Exercises on an antibody interface with toxin CcdB

The starting design is an antibody Fv modelled against toxin CcdB from Alphaproteobacteria. All structures here are predictions, and each effect comes from a computed rating of the interface, not a measurement.

Target: MKRFEVWKLATGDQPEQLVLVLQSERIDQIRTIVVAPLRPSTANLVIEKLTPQLSVQGTAYVALIPLMSAVDRRELIEKVDHAGQFDYEIMAALDRLFTGL

Starting design: VH: DVQLQESGPSLVKPSQTLSLTCSVTGDSIDSGAWSWIRKFPGNRLEYMGYVSYDGVTNYNPSLKSRISITRDTSKNQYYLDLNSVTTEDTATYYCANGSLRYWGQGTLVTVSA VL: DIVLTQSPATLSVTPGNSVSLSCRASQSILKFLHWYQQKSHESPRLLIKAADSLMSGIPSRFSGSGSGTDFTLSINSVETEDFGMYFCQQSLSYPLTFGGGTKLEIK

Backbone model:
């Protein structure tokens, strides 16, 4: 699992939830991995500089960076894409979340 | 800081294979995606395709089976092979990272008899 | 493929004046639109990402706006170093595509 990969997350009733990996692959000593939920893009989900828009297999999603959480690595069941072309937007959102700048 | 540099022949004959190398410093090609773009005479840019860190490729359909993008992670290099070239393949060829933020300086390849 | 149409093809301007460059997409690309500058014998330089986000180190006289199908790059008070080619590029779907370019030249 590498940073900015997009995976399907196993969850209770809805196993097809997409998440964005935020954690560096260099930090792999921990059972968990930090991810952010991806949701289909809508105007109501966009918060300037905190919820970057990504394209995943040609479909627009919003990365809910403020709702990031640690999940067990075994709950990531299928890699579907990588969002590395959006690295600038993702890192800017993380910087703003933690610094307010 | 990421730097990319193209190398290869500047002249290729029709029907031959155009082969270029991109050397990457400041980042590992075992992460992200790595692209080739070309600029034709008359300033038209064409995205050719990428190879990702896991070896997955994505090619522009306009190039069909003529294109191959490969990598050698031990050398931190990736490669373009374009088969069966014609004079219409004369262009400046660029390598770039997946977000197209970092570009090589470009290399002009002329296809001429 | 997503087609990007840039207009005008050539734009002549006296330094100190302001200009706007247009890019129109063949379908909605939301804000997945980026602007590049390319001067003679140089590689493209990313100016603006995601329609309106100015890249670090780019002068504040550059700005972008738009979403959906219609996008604008604005240069307030053009300077002599600004002359060259400008391209838009979409990142919604592969293959990535570029506009045909607008040449900004001295009047």
């Amino acid at each position: 699992m590498k940073r900015f990969e997009v995976w399907k997350l196993a969850t209770g009733d809805q196993p097809e939830q997409l998440v964005l990996v935020l954690q560096s692959e260099r930090i792999d000593q921990i059972r968990t991995i930090v991810v952010a939920p991806l949701r289909p893009s809508t105007a109501n989900l966009v918060i300037e500089k905190l919820t970057p828009q990504l394209s995943v297999q040609g479909t627009a999603y919003v990365a809910l960076i403020p709702l990031m959480s640690a999940v067990d690595r075994r709950e990531l069941i299928e890699k579907v894409d990588h969002a590395g072309q959006f690295d600038y937007e993702i890192m800017a959102a993380l910087d703003r979340l933690f610094t307010g700048l | 800081d990421v730097q990319l540099q193209e190398s290869g022949p500047s002249l290729v004959k029709p029907s031959q294979t155009l082969s270029l190398t991109c050397s990457v410093t400041g980042d590992s090609i075992d992460s992200g995606a790595w692209s080739w773009i070309r600029k034709f005479p008359g300033n038209r840019l064409e995205y050719m395709g990428y190879v990702s860190y896991d070896g997955v490729t994505n090619y522009n359909p306009s190039l069909k089976s003529r294109i191959s993008i490969t990598r050698d992670t031990s050398k931190n290099q990736y490669y373009l092979d374009l088969n069966s070239v014609t004079t219409e393949d004369t262009a400046t060829y660029y390598c770039a990272n997946g977000s197209l933020r970092y570009w090589g300086q470009g290399t002009l390849v002329t296809v001429s008899a | 493929d997503i087609v990007l149409t840039q207009s005008p093809a050539t734009l002549s301007v006296t330094p100190g004046n302001s200009v706007s460059l247009s890019c129109r997409a063949s379908q909605s690309i939301l804000k997945f639109l980026h602007w590049y500058q390319q001067k003679s014998h140089e590689s493209p330089r990313l100016l603006i990402k995601a329609a309106d986000s100015l890249m670090s180190g780019i002068p504040s006289r550059f700005s972008g706006s738009g979403s959906g199908t219609d996008f604008t790059l604005s240069i307030n008070s053009v300077e002599t170093e600004d002359f060259g080619m400008y391209f838009c590029q979409q990142s919604l779907s592969y293959p990535l595509t570029f506009g045909g370019g607008t040449k900004l030249e001295i009047k």

Numbering is sequential along each chain, not by an antibody scheme. Heavy-chain D30 and D54 form salt bridges with target K2 and K79, and heavy-chain Y53 hydrogen-bonds to target E5 and K79. Heavy-chain S99 rests against target Q85, while heavy-chain R101 and light-chain M55 meet target Y88. Light-chain F32 covers target Q53, L54, S55, A60 and F86, light-chain K49 pairs with target E89, and light-chain L92 makes a backbone hydrogen bond to target S55.

Each mutant is compared with the parent, the best design so far.

1. Problem: What follows from replacing S with N at position 56 in light-chain CDR-L2? Solution: Predicted binding is unchanged. The serine only grazes target Y88, whereas the asparagine makes a backbone hydrogen bond to it. Such a bond need not depend on the side chain, which may be why the replacement adds little. The parent stays.

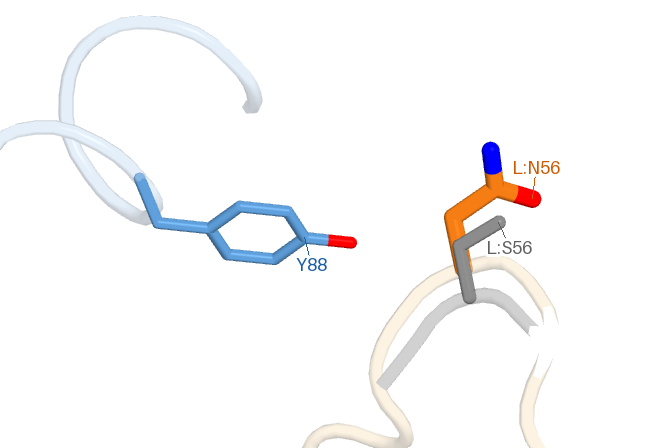
Light-chain S to N at position 56 beside target Y88, with the old side chain gray, the new one orange and target residues blue. Here and below, any dashes link polar atoms that lie close in one sampled model; the discussion ignores those that don't recur across predictions.

2. Problem: How does S to V at position 91 in light-chain CDR-L3 fare? Solution: It is predicted to be severely damaging. The serine lightly brushes target S55, Q85 and F86, but the mutant cannot be placed reliably on the target, so its contacts are unknown. A branched side chain with no hydroxyl may fit this spot poorly. Serine is kept.

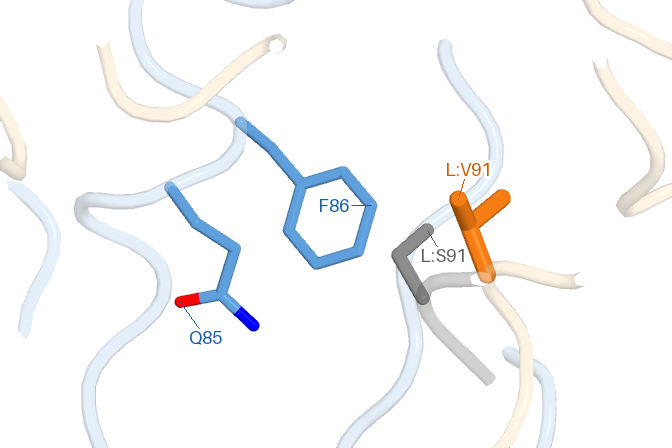
Light-chain S to V at position 91, with target Q85 and F86.

3. Problem: What does F to I at position 32 in light-chain CDR-L1 do? Solution: Predicted affinity rises. Isoleucine keeps the ring's contacts with target Q53, L54 and F86 but gives up S55 and A60. Meanwhile light-chain L30 reaches target Q53 and A60, and light-chain S91 hydrogen-bonds to target Q85. In this parent, the smaller hydrophobic group may let its neighbors settle closer. The mutant becomes the parent.

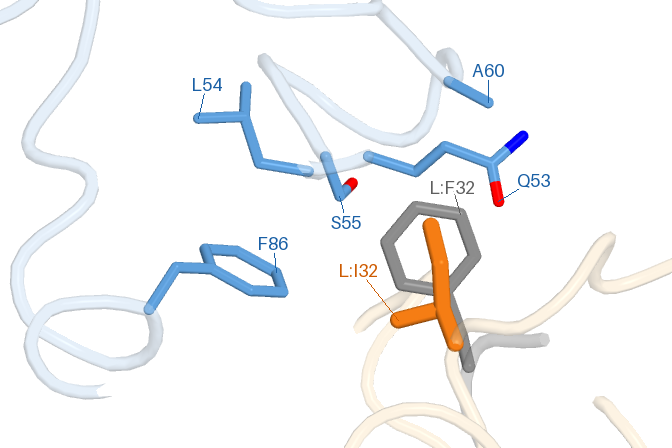
Light-chain F to I at position 32, with target Q53, L54, S55, A60 and F86.

4. Problem: In the same loop, what is the effect of light-chain L to V at position 30? Solution: The mutant scores above the parent and takes its place. Leucine lies against target Q53 and A60, and the shorter valine retains only A60. Light-chain I32 also loses Q53. These losses do not explain the gain, though they suggest that covering Q53 is dispensable.

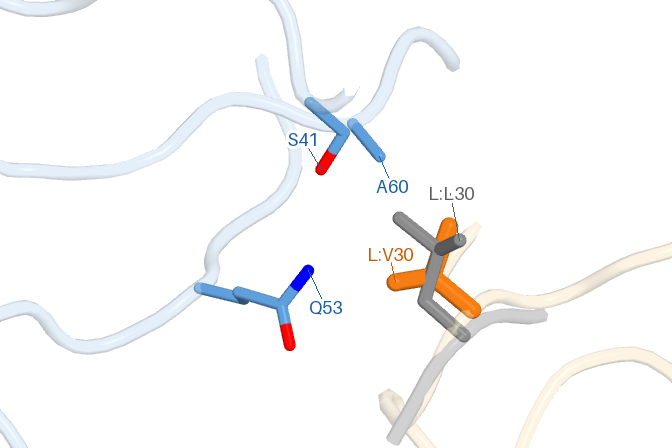
Light-chain L to V at position 30, with target S41, Q53 and A60.

5. Problem: What happens with G to E at position 98 in heavy-chain CDR-H3? Solution: Predicted binding is improved. Glycine hardly reaches target Q85. Glutamate lies along target H82, G84 and Q85, hydrogen-bonding to H82 and to the G84 backbone. Its carboxylate is a good acceptor, and these bonds probably outweigh the contacts lost between heavy-chain Y53 and target H82 and between light-chain K49 and target Y88. The replacement is carried forward.

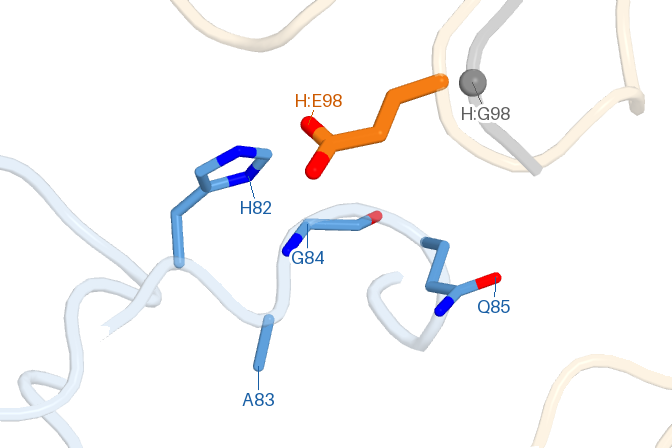
Heavy-chain G to E at position 98, with target H82, A83, G84 and Q85.

6. Problem: How does V to T at position 56 in heavy-chain CDR-H2 compare? Solution: It is predicted to be tolerated, without gain. Neither residue keeps a consistent contact with the target, so the new hydroxyl has no evident partner there. Heavy-chain Y53 regains target H82, to no clear effect. The parent stays.

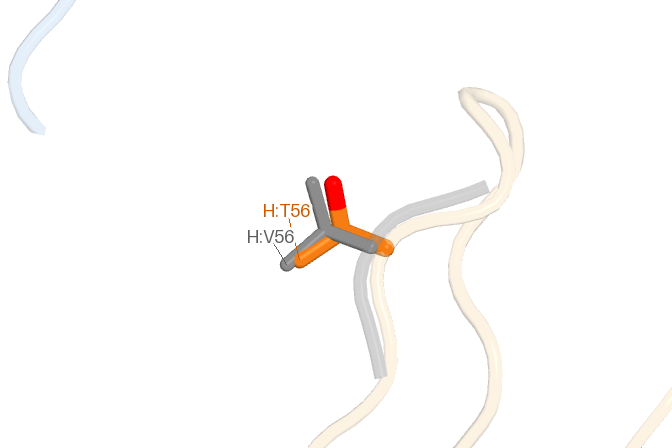
Heavy-chain V to T at position 56, with no target residue near enough to draw.

7. Problem: What comes of S to D at position 31 in heavy-chain CDR-H1? Solution: The mutant scores level with the parent, which is retained. Serine skims target K2 and E25. Aspartate forms a salt bridge with K2 but brings its negative charge close to E25, so attraction and repulsion may cancel. Elsewhere, the contacts lost in mutant 5 return, while heavy-chain E98 loses its bond to the target G84 backbone.

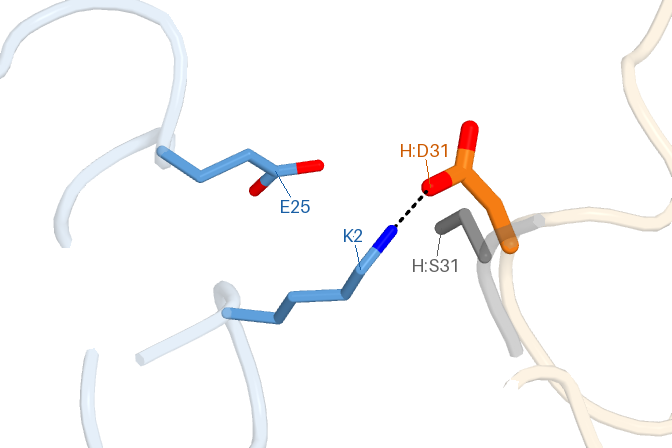
Heavy-chain S to D at position 31, with target K2 and E25.

8. Problem: What does L to S at position 92 in light-chain CDR-L3 do? Solution: Predicted affinity falls sharply. Both residues make the backbone hydrogen bond to target S55, but only leucine rests on target G58 and A60. Those small residues probably leave a surface that takes a larger nonpolar side chain to cover. Leucine stays.

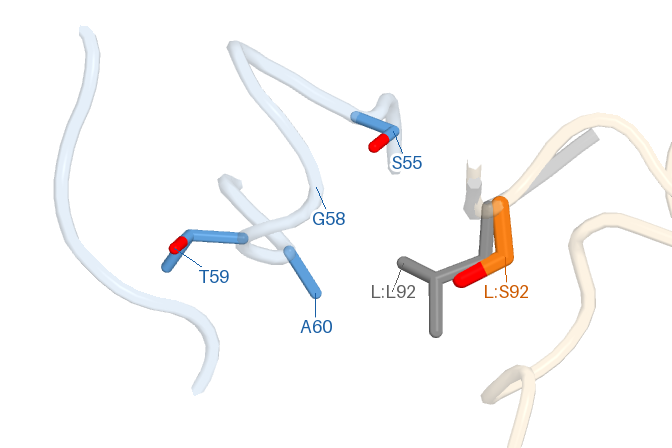
Light-chain L to S at position 92, with target S55, G58, T59 and A60.

9. Problem: And what of light-chain L to T at position 92? Solution: The predicted effect is strongly negative. The backbone bond to target S55 survives again, and the contacts with target G58 and A60 again disappear. Threonine has a methyl group that serine lacks, but it seems still too short or too polar to stand in for leucine. The parent is kept.

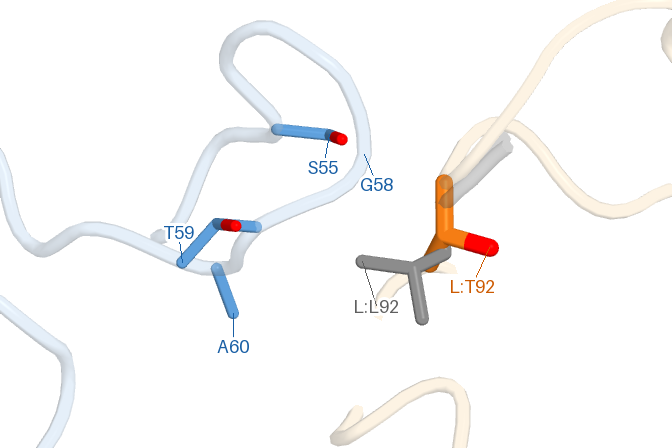
Light-chain L to T at position 92, with target S55, G58, T59 and A60.

10. Problem: Back in CDR-H1, how does heavy-chain S to G at position 31 fare? Solution: Predicted affinity holds steady. The faint contact with target E25 goes, and that with K2 remains faint. Together with the aspartate mutant, this suggests that little depends on this side chain. Serine remains.

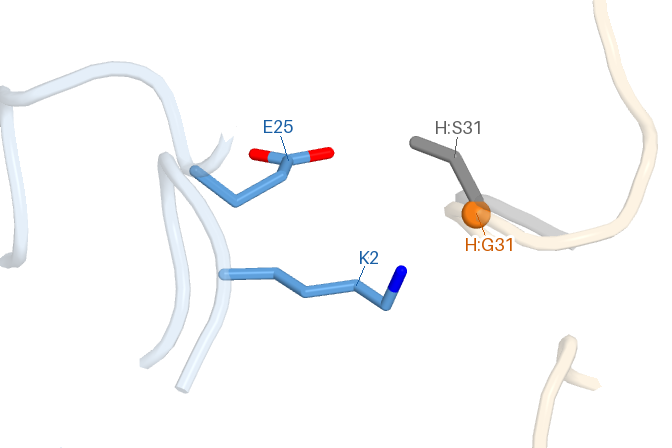
Heavy-chain S to G at position 31, with target K2 and E25.

11. Problem: What is the effect of Y to W at position 50 in heavy-chain CDR-H2? Solution: The predicted effect is neutral. Tyrosine just grazes target H82, and tryptophan, despite its larger ring system, makes no lasting contact with the target. Apparently little is lost or gained, and the parent stays.

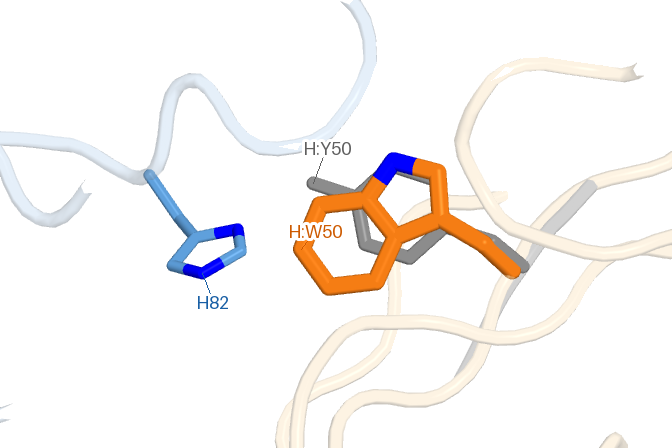
Heavy-chain Y to W at position 50, with target H82.

12. Problem: What follows from S to A at position 52 in heavy-chain CDR-H2? Solution: Predicted binding is unchanged. Both small residues have only a glancing contact with target H82, so the serine hydroxyl seems to contribute little. Alanine is not carried forward.

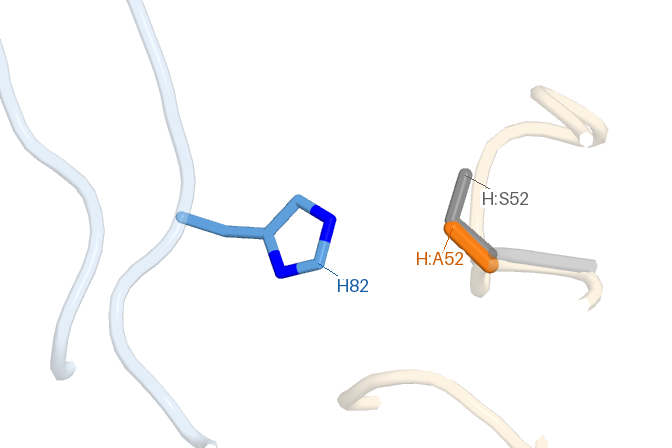
Heavy-chain S to A at position 52, with target H82.

13. Problem: How does R to Y at position 101 in heavy-chain CDR-H3 compare? Solution: The two designs score about alike. Either residue lies against target Y88, plausibly because both offer its ring a flat group. Heavy-chain S99 and light-chain K49 gain contact with Y88, and heavy-chain E98 bonds to the target Q85 backbone, while light-chain S56 loses a backbone bond to Y88. With no net benefit, arginine stays.

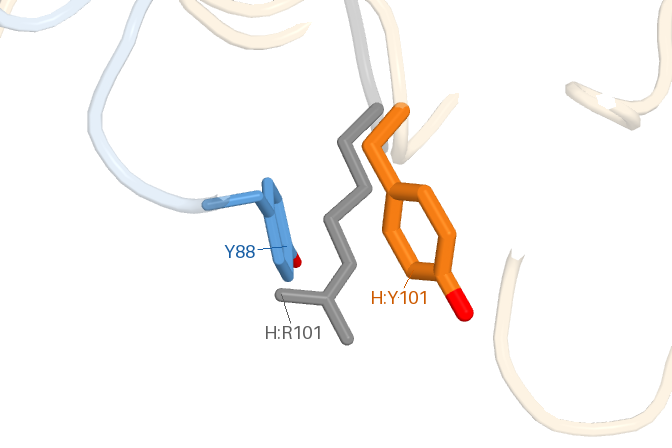
Heavy-chain R to Y at position 101, with target Y88.

14. Problem: What does S to L at position 52 in heavy-chain CDR-H2 do? Solution: It is predicted to be advantageous. Leucine settles against target H82, which serine only brushes. Since alanine made no difference, the gain probably comes from a nonpolar side chain long enough to reach the histidine. The mutant becomes the parent.

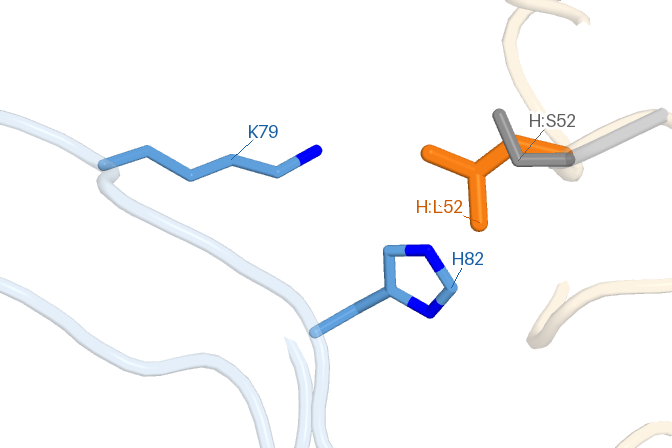
Heavy-chain S to L at position 52, with target K79 and H82.

15. Problem: What happens when light-chain I to F at position 32 restores the starting residue? Solution: The replacement is predicted to be tolerated, with no gain. The ring adds target Q53, S55 and A60 to isoleucine's L54 and F86. Light-chain K49 and Y94 gain target Y88 and Q85, respectively. However, light-chain S91 loses its hydrogen bond to target Q85 and its contact with F86, and light-chain L92 loses target T59. These shifts may balance, so isoleucine's earlier advantage seems to depend on the surrounding design. The parent stays.

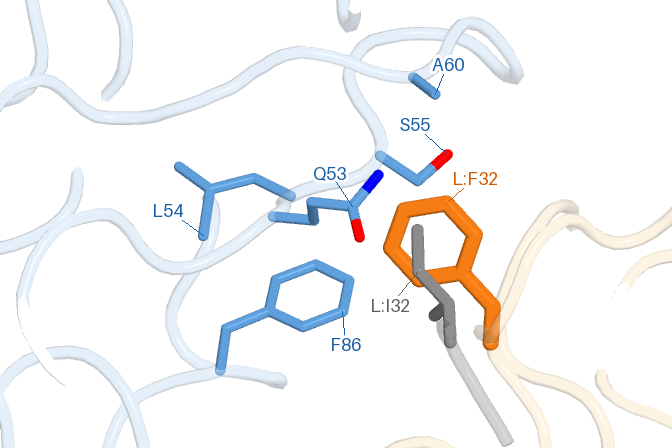
Light-chain I to F at position 32, with target Q53, L54, S55, A60 and F86.

The best design overall is mutant 14, which carries heavy-chain L52 and E98 and light-chain V30 and I32. It scores far above the start, and its interface is predicted with confidence.

Final design: VH: DVQLQESGPSLVKPSQTLSLTCSVTGDSIDSGAWSWIRKFPGNRLEYMGYVLYDGVTNYNPSLKSRISITRDTSKNQYYLDLNSVTTEDTATYYCANESLRYWGQGTLVTVSA VL: DIVLTQSPATLSVTPGNSVSLSCRASQSIVKILHWYQQKSHESPRLLIKAADSLMSGIPSRFSGSGSGTDFTLSINSVETEDFGMYFCQQSLSYPLTFGGGTKLEIK

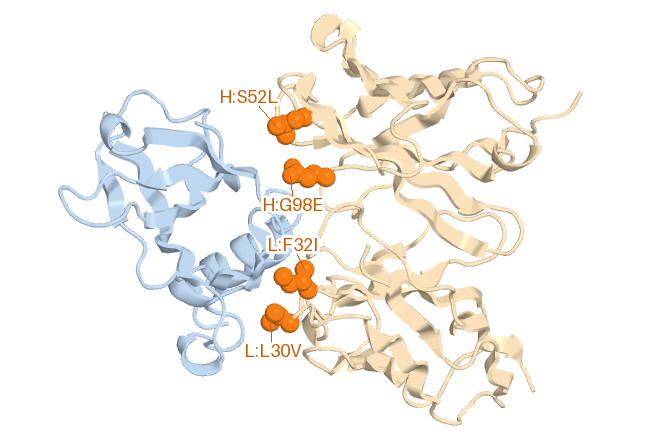
The whole final complex, with the target pale blue, the binder pale orange and side chains that differ from the start as orange spheres.

What, then, does CcdB want from a binder? Around target H82, G84 and Q85, the predictions favor a hydrogen-bond acceptor, glutamate, at heavy-chain 98 and a nonpolar side chain with leucine's reach at heavy-chain 52. In the light chain they favor leucine at 92 over target G58, T59 and A60, and serine at 91 beside target Q85 and F86. Valine is preferred to leucine at light-chain 30. Light-chain 32 suits a hydrophobic residue against target L54 and F86, with isoleucine matching or exceeding phenylalanine.

Heavy-chain Y53 and D54 at target K79, and light-chain K49 at target E89, appear in both the starting and final interfaces, but their importance is untested. Arginine or tyrosine serves at heavy-chain 101 against target Y88, and the replacements tried at heavy-chain 31, 50 and 56 and light-chain 56 make little difference.

The predictions argue most strongly against short polar residues at light-chain 92 and valine at light-chain 91. They also give no reward for an added salt bridge to target K2 that puts an acid beside target E25.